# Nanobody substitutions at a surface of mRNA interferase

A glutamate on a helix of the target, mRNA interferase, is the landmark of this site: the starting nanobody gathers its CDR2 loop around it, while CDR3 reaches along the helix and across to a nearby strand.

Target sequence: MSMSLLRRGQIVLVSFDPTVGSEARKTRPAVVVSNNAANSVAARSSQATITVLPVTSNTARVLPFQVLLPTDATGLDRDSKAQAEQVRTISVTRVIRPVGWVPAELMGAIDEALRVHLSL

Starting nanobody: EVQLVESGGRLVRTGGSLRLSCAASGYTSNTGWMGWFRQAPGKEREVVAAIIIDGSFTWYADSVKGRFTISRDNAKNTVYLQMNSLKPEDTAVYYCARKPRLSGNPGDSEEYDYWGQGTQVTVSS

Every structure and binding outcome here is a computational prediction, not an experimental measurement. Residues are numbered sequentially along each chain, not by an antibody scheme, and all substitutions are in the binder.

1. The first design combines W33F in CDR1 with G107L in CDR3. W33 rests against target L106, while G107 has no steady partner. The pair is strongly disfavored by the calculation relative to the start. No reliable pose emerges, so the contacts cannot separate the effect of the smaller ring from that of the added leucine.

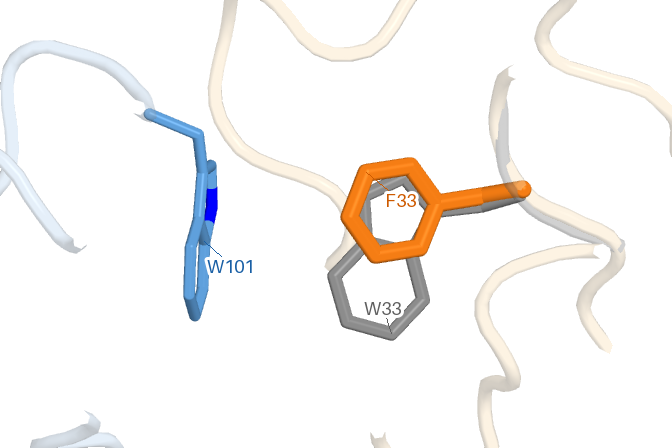
W33F near target W101, with the previous binder overlaid on the new pose; old side chains are gray, new ones orange and target residues blue. The close-ups each come from a single predicted structure, whose polar contacts are dashed; the description keeps to bonds found in a majority of the models.

2. F57Y adds a hydroxyl to a CDR2 ring that lies against target P70, A73, P103, E105 and L106. In silico, this design underperforms the start by a wide margin. Its placement on the target is uncertain. A hydroxyl may be awkward to accommodate on this largely nonpolar patch, at least with the rest of the loop unchanged.

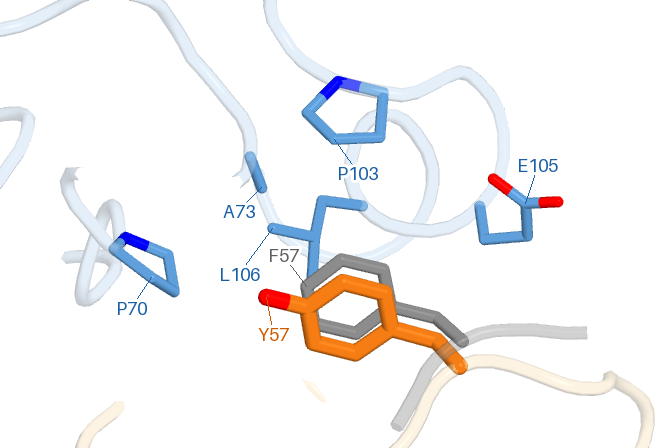
F57Y with target P70, A73, P103, E105 and L106.

3. G107L is tried alone, putting a branched hydrophobic side chain where glycine makes no lasting target contact. The calculation heavily disfavors it and settles on no convincing pose. The leucine is therefore enough to hurt the starting sequence, perhaps because this version of CDR3 needs glycine's small size or flexibility.

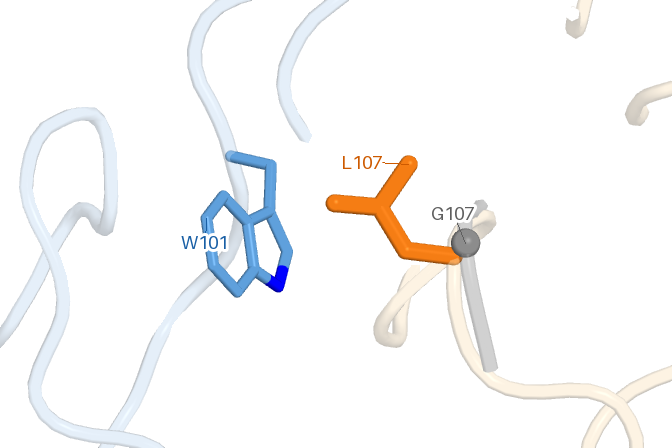
G107L near target W101, with the previous binder overlaid on the new pose.

4. N30S in CDR1 accompanies I53L and F57Y in CDR2. Of the three residues replaced, only F57 consistently touches the target, on the patch around P103 and E105. The design falls far behind in silico, and the start remains the running best. There is no dependable pose to interpret, but the added substitutions evidently fail to compensate for the tyrosine.

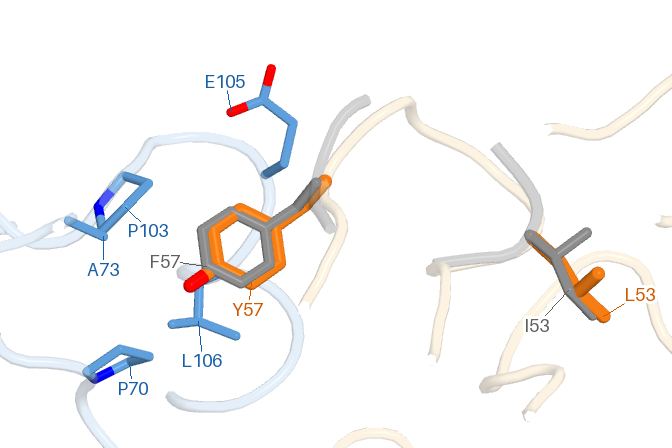
F57Y and I53L with target P70, A73, P103, E105 and L106.

5. D54R reverses a charge in CDR2, alongside F57Y. D54 has no regular target contact, and F57 occupies the patch just described. The calculation favors this design, which becomes the running best. Y57 lies against target A73, P103, E105 and L106, and both its backbone and binder S56 hydrogen-bond to target E105. Binder R101 loses its salt bridge to target E112. Since only D54R separates this from design 2, it accounts for the reversal, although R54 makes no steady contact. Replacing a negative charge with a positive one near target E105 may help the loop settle.

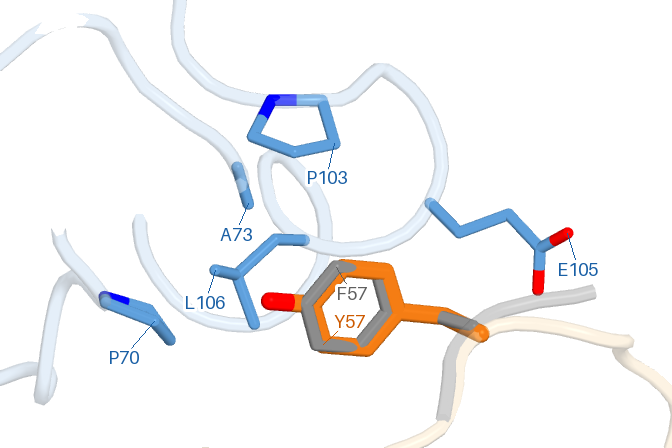
F57Y beside target P70, A73, P103, E105 and L106.

6. With D54R and F57Y carried forward, CDR3 receives R101P, S103P and G104Y. R101 touches target P64 and E112. S103 hydrogen-bonds to target E112 and the P64 backbone and contacts A109 and A113, while G104 pairs backbone to backbone with target Q66. The design greatly underperforms the running best in silico and has no trustworthy pose. Proline restricts the backbone and lacks an amide hydrogen, and tyrosine needs far more room than glycine, so any of these changes could disrupt the hydrogen bonding.

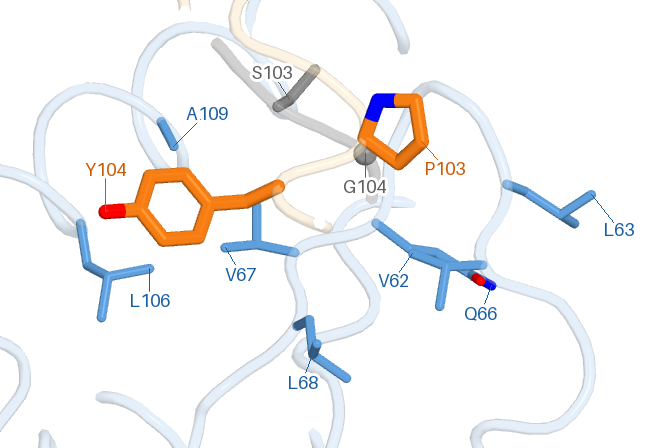
S103P and G104Y with target V62, L63, Q66, V67, L68, L106 and A109.

7. W33F and G107L return, now alongside the altered CDR2. Beforehand, W33 leans on target L106 and G107 has no stable contact. The pair is strongly disfavored by the calculation. F33 only grazes target L106, L107 reaches target L68, and binder Y57 picks up target P70, but the salt bridge from framework K65 to target D72 disappears. The losses may outweigh the new packing, though neither substitution can be blamed separately here.

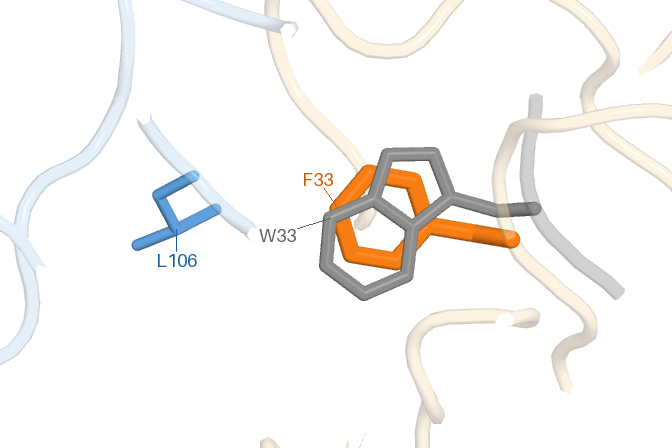
W33F beside target L106.

8. W33F is combined with P100E and P106F in CDR3. W33 contacts target L106, P100 has no consistent partner, and binder P106 just brushes target L68. This design outperforms the running best in silico, and all three substitutions are kept. F106 lies across target L68 and P70, and binder W59 shifts from L68 to P70. F33 scarcely reaches target L106, E100 makes no steady contact, and binder Y57 loses target A73 and L106. Covering the nonpolar L68 and P70 surface with a phenyl ring is a plausible source of the gain, but removing two prolines could also reshape the loop.

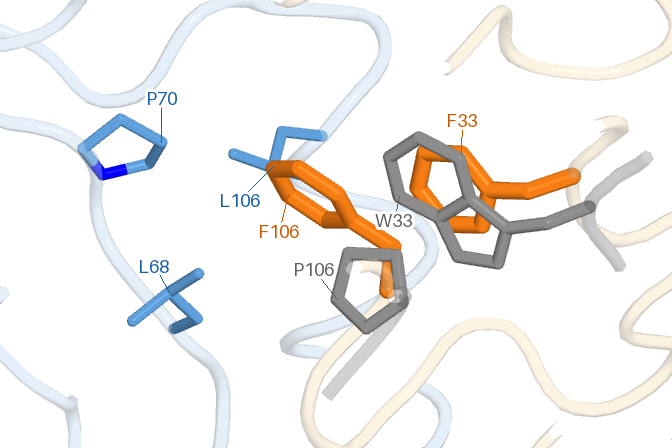
P106F and W33F with target L68, P70 and L106.

9. G107L is made alone on the new running best, where G107 still lacks a steady partner. It is favored by the calculation and carried forward. L107 joins binder F106 against target L68, binder F33 now sits against target L106, and binder Y57 recovers target A73 and L106. This sequence differs from design 7 only by P100E and P106F, so the leucine's value appears to depend on the surrounding loop. It may complete a hydrophobic cluster with the neighboring phenylalanine, or fit better once the prolines are gone.

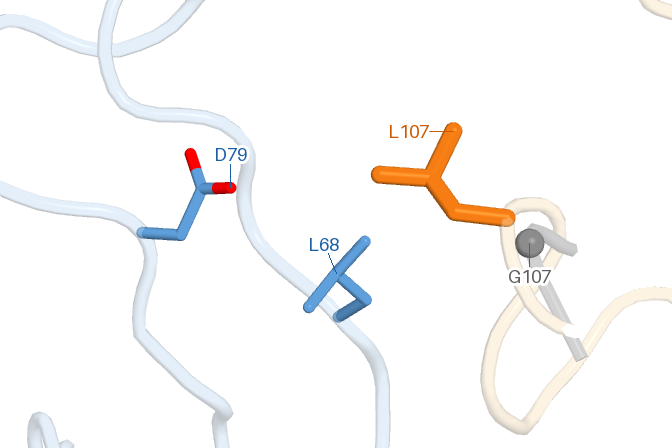
G107L with target L68 and D79.

10. R54K is paired with G104Y. R54 lightly touches target E105, and the G104 backbone now hydrogen-bonds to the backbones of target Q66 and L68. The calculation disfavors the design by a large margin, leaving its pose unresolved. Lysine preserves the positive charge, which makes a bulky tyrosine beside the target strand the likelier cause, although neither change is tested alone.

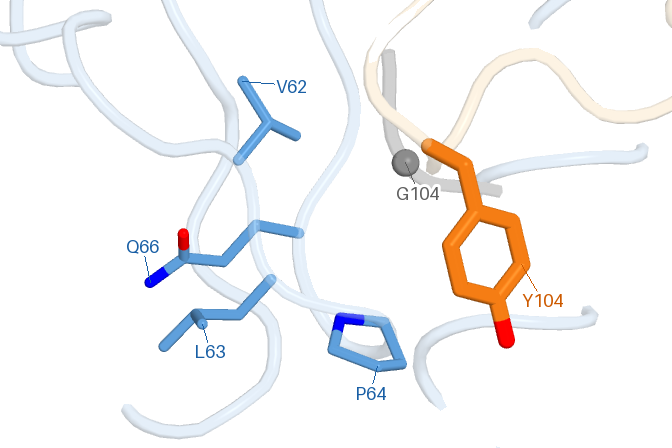
G104Y with target V62, L63, P64 and Q66.

11. S103T and G104E alter adjacent CDR3 residues. S103 hydrogen-bonds to the target P64 backbone and nestles against E112 and A113, while G104 pairs with the target strand. In silico the result is far below the running best, with no well-defined binding mode. Threonine's extra methyl, glutamate's bulk and charge, or both may prevent the close approach that these hydrogen bonds require.

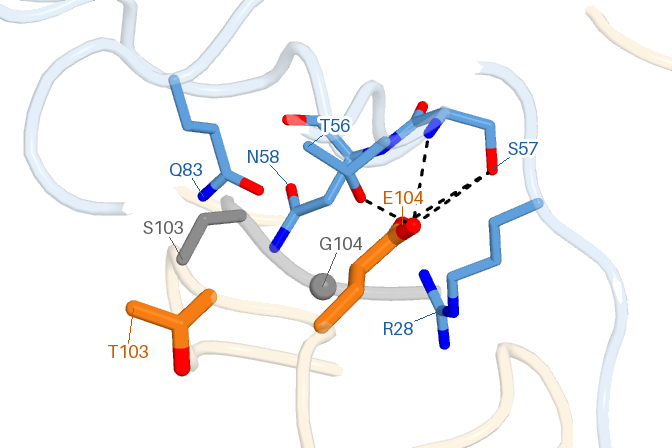
G104E and S103T with target R28, T56, S57, N58 and Q83, the previous binder overlaid on the new pose.

12. G55K and S56L in CDR2 come with F106I in CDR3. G55 skims target E105, S56 hydrogen-bonds to it through both backbone and side chain, and F106 covers target L68 and P70. The combination is sharply disfavored by the calculation and cannot be placed with confidence. Leucine removes the hydroxyl that serves the glutamate, and isoleucine replaces a flat ring with a branched chain. Either could be costly, as could losing the loop glycine.

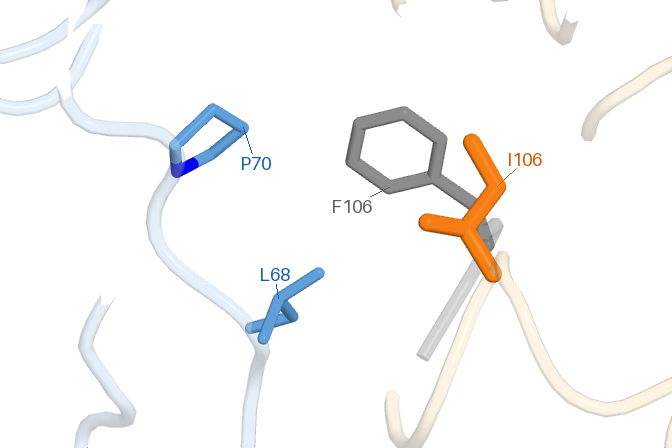
F106I with target L68 and P70.

13. Y57M and G104S are made together. Y57 contacts target A73, P103, E105 and L106, and G104 bonds to the backbones of target Q66 and L68. The design underperforms the running best in silico. S104 preserves the strand pairing and adds a hydrogen bond to the target V62 backbone. M57 gains a backbone hydrogen bond to target E105, as binder S103 does to target E112. However, M57 misses target P103, binder F33 leaves target L106, and binder W59 leaves target P70. The added hydrogen bonds seem not to repay the lost nonpolar packing.

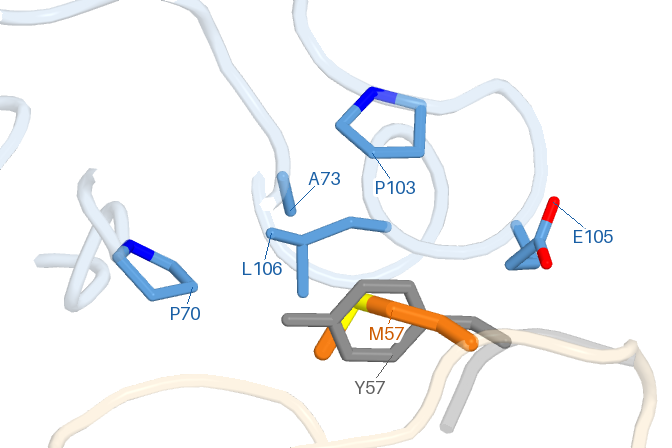
Y57M with target P70, A73, P103, E105 and L106.

14. Y57E, W59Y and G104I change both CDR2 and CDR3. Y57 sits on the patch around target E105, W59 rests on target P70, and G104 lies along the target strand. The calculation strongly disfavors this design and gives no credible pose. Repulsion from target E105, a smaller ring at P70 and crowding at the strand are all possible explanations that cannot be told apart here.

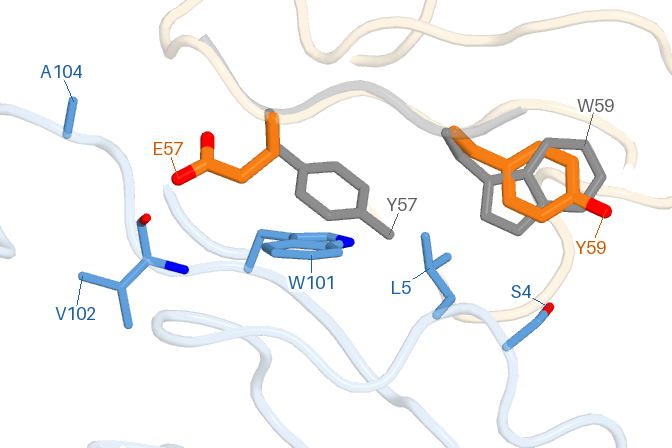
Y57E and W59Y with target S4, L5, W101, V102 and A104, the previous binder overlaid on the new pose.

15. R54F removes a positive charge that marginally contacts target E105, and F106Y adds a hydroxyl to the ring on target L68 and P70. The pair is disfavored by the calculation and is not kept. F54 finds no steady partner, and Y106 touches target P70 and L106 but no longer L68. Binder F33 loses target L106, binder Y57 loses its packing with target E105, and binder D62 comes close to the like-charged target D72. Both the shifted ring and poorer charge matching may contribute.

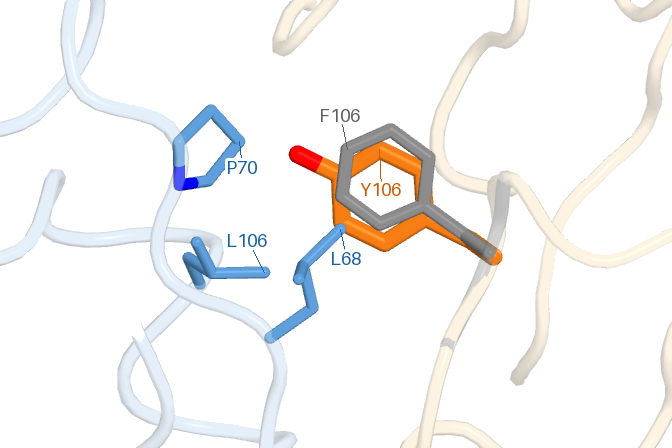
F106Y with target L68, P70 and L106.

The best overall is design 9, which carries W33F, D54R, F57Y, P100E, P106F and G107L. It far outperforms the start in silico, and its interface is predicted with confidence.

Final nanobody: EVQLVESGGRLVRTGGSLRLSCAASGYTSNTGFMGWFRQAPGKEREVVAAIIIRGSYTWYADSVKGRFTISRDNAKNTVYLQMNSLKPEDTAVYYCARKERLSGNFLDSEEYDYWGQGTQVTVSS

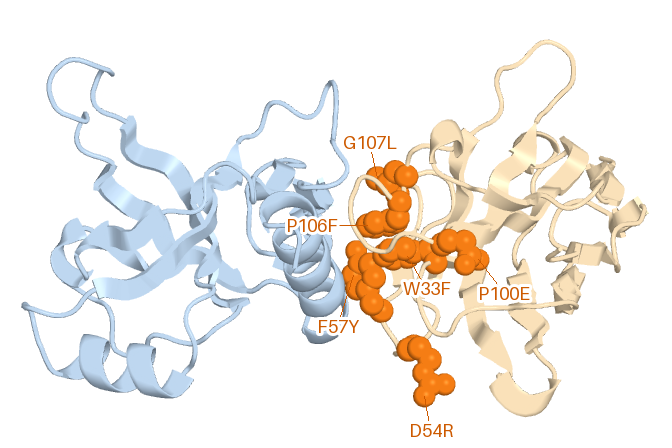
The final complex, with the target pale blue, the binder pale orange and side chains that differ from the start as orange spheres.

The predictions favor a binder whose CDR3 pairs with the target strand and covers the nonpolar surface beside it. Binder G104 supplies the backbone pairing with target Q66 and L68, supported by S103 against the target P64 backbone and L102 against the target helix. Binder F106 and L107 provide aromatic and aliphatic cover for target L68, while F106 and W59 share target P70.

At the helix, the favored arrangement has a small hydrogen-bonding residue at binder position 56 for target E105, an aromatic ring at 57 across target A73, P103, E105 and L106, and another at 33 against target L106. Positive charge appears to suit the acidic parts of the site, with binder R54 near target E105 and binder K65 bridging to target D72. Some of these preferences are conditional: Y57 is favored only in designs with R54, and L107 only once E100 and F106 are present.

The predictions argue against bulky or charged replacements for binder G104, proline or branching at 103, losing the hydroxyl at 56, and giving up the ring at 57 or the phenylalanine at 106. Each of these warnings comes from combined substitutions, so none is established for one position alone.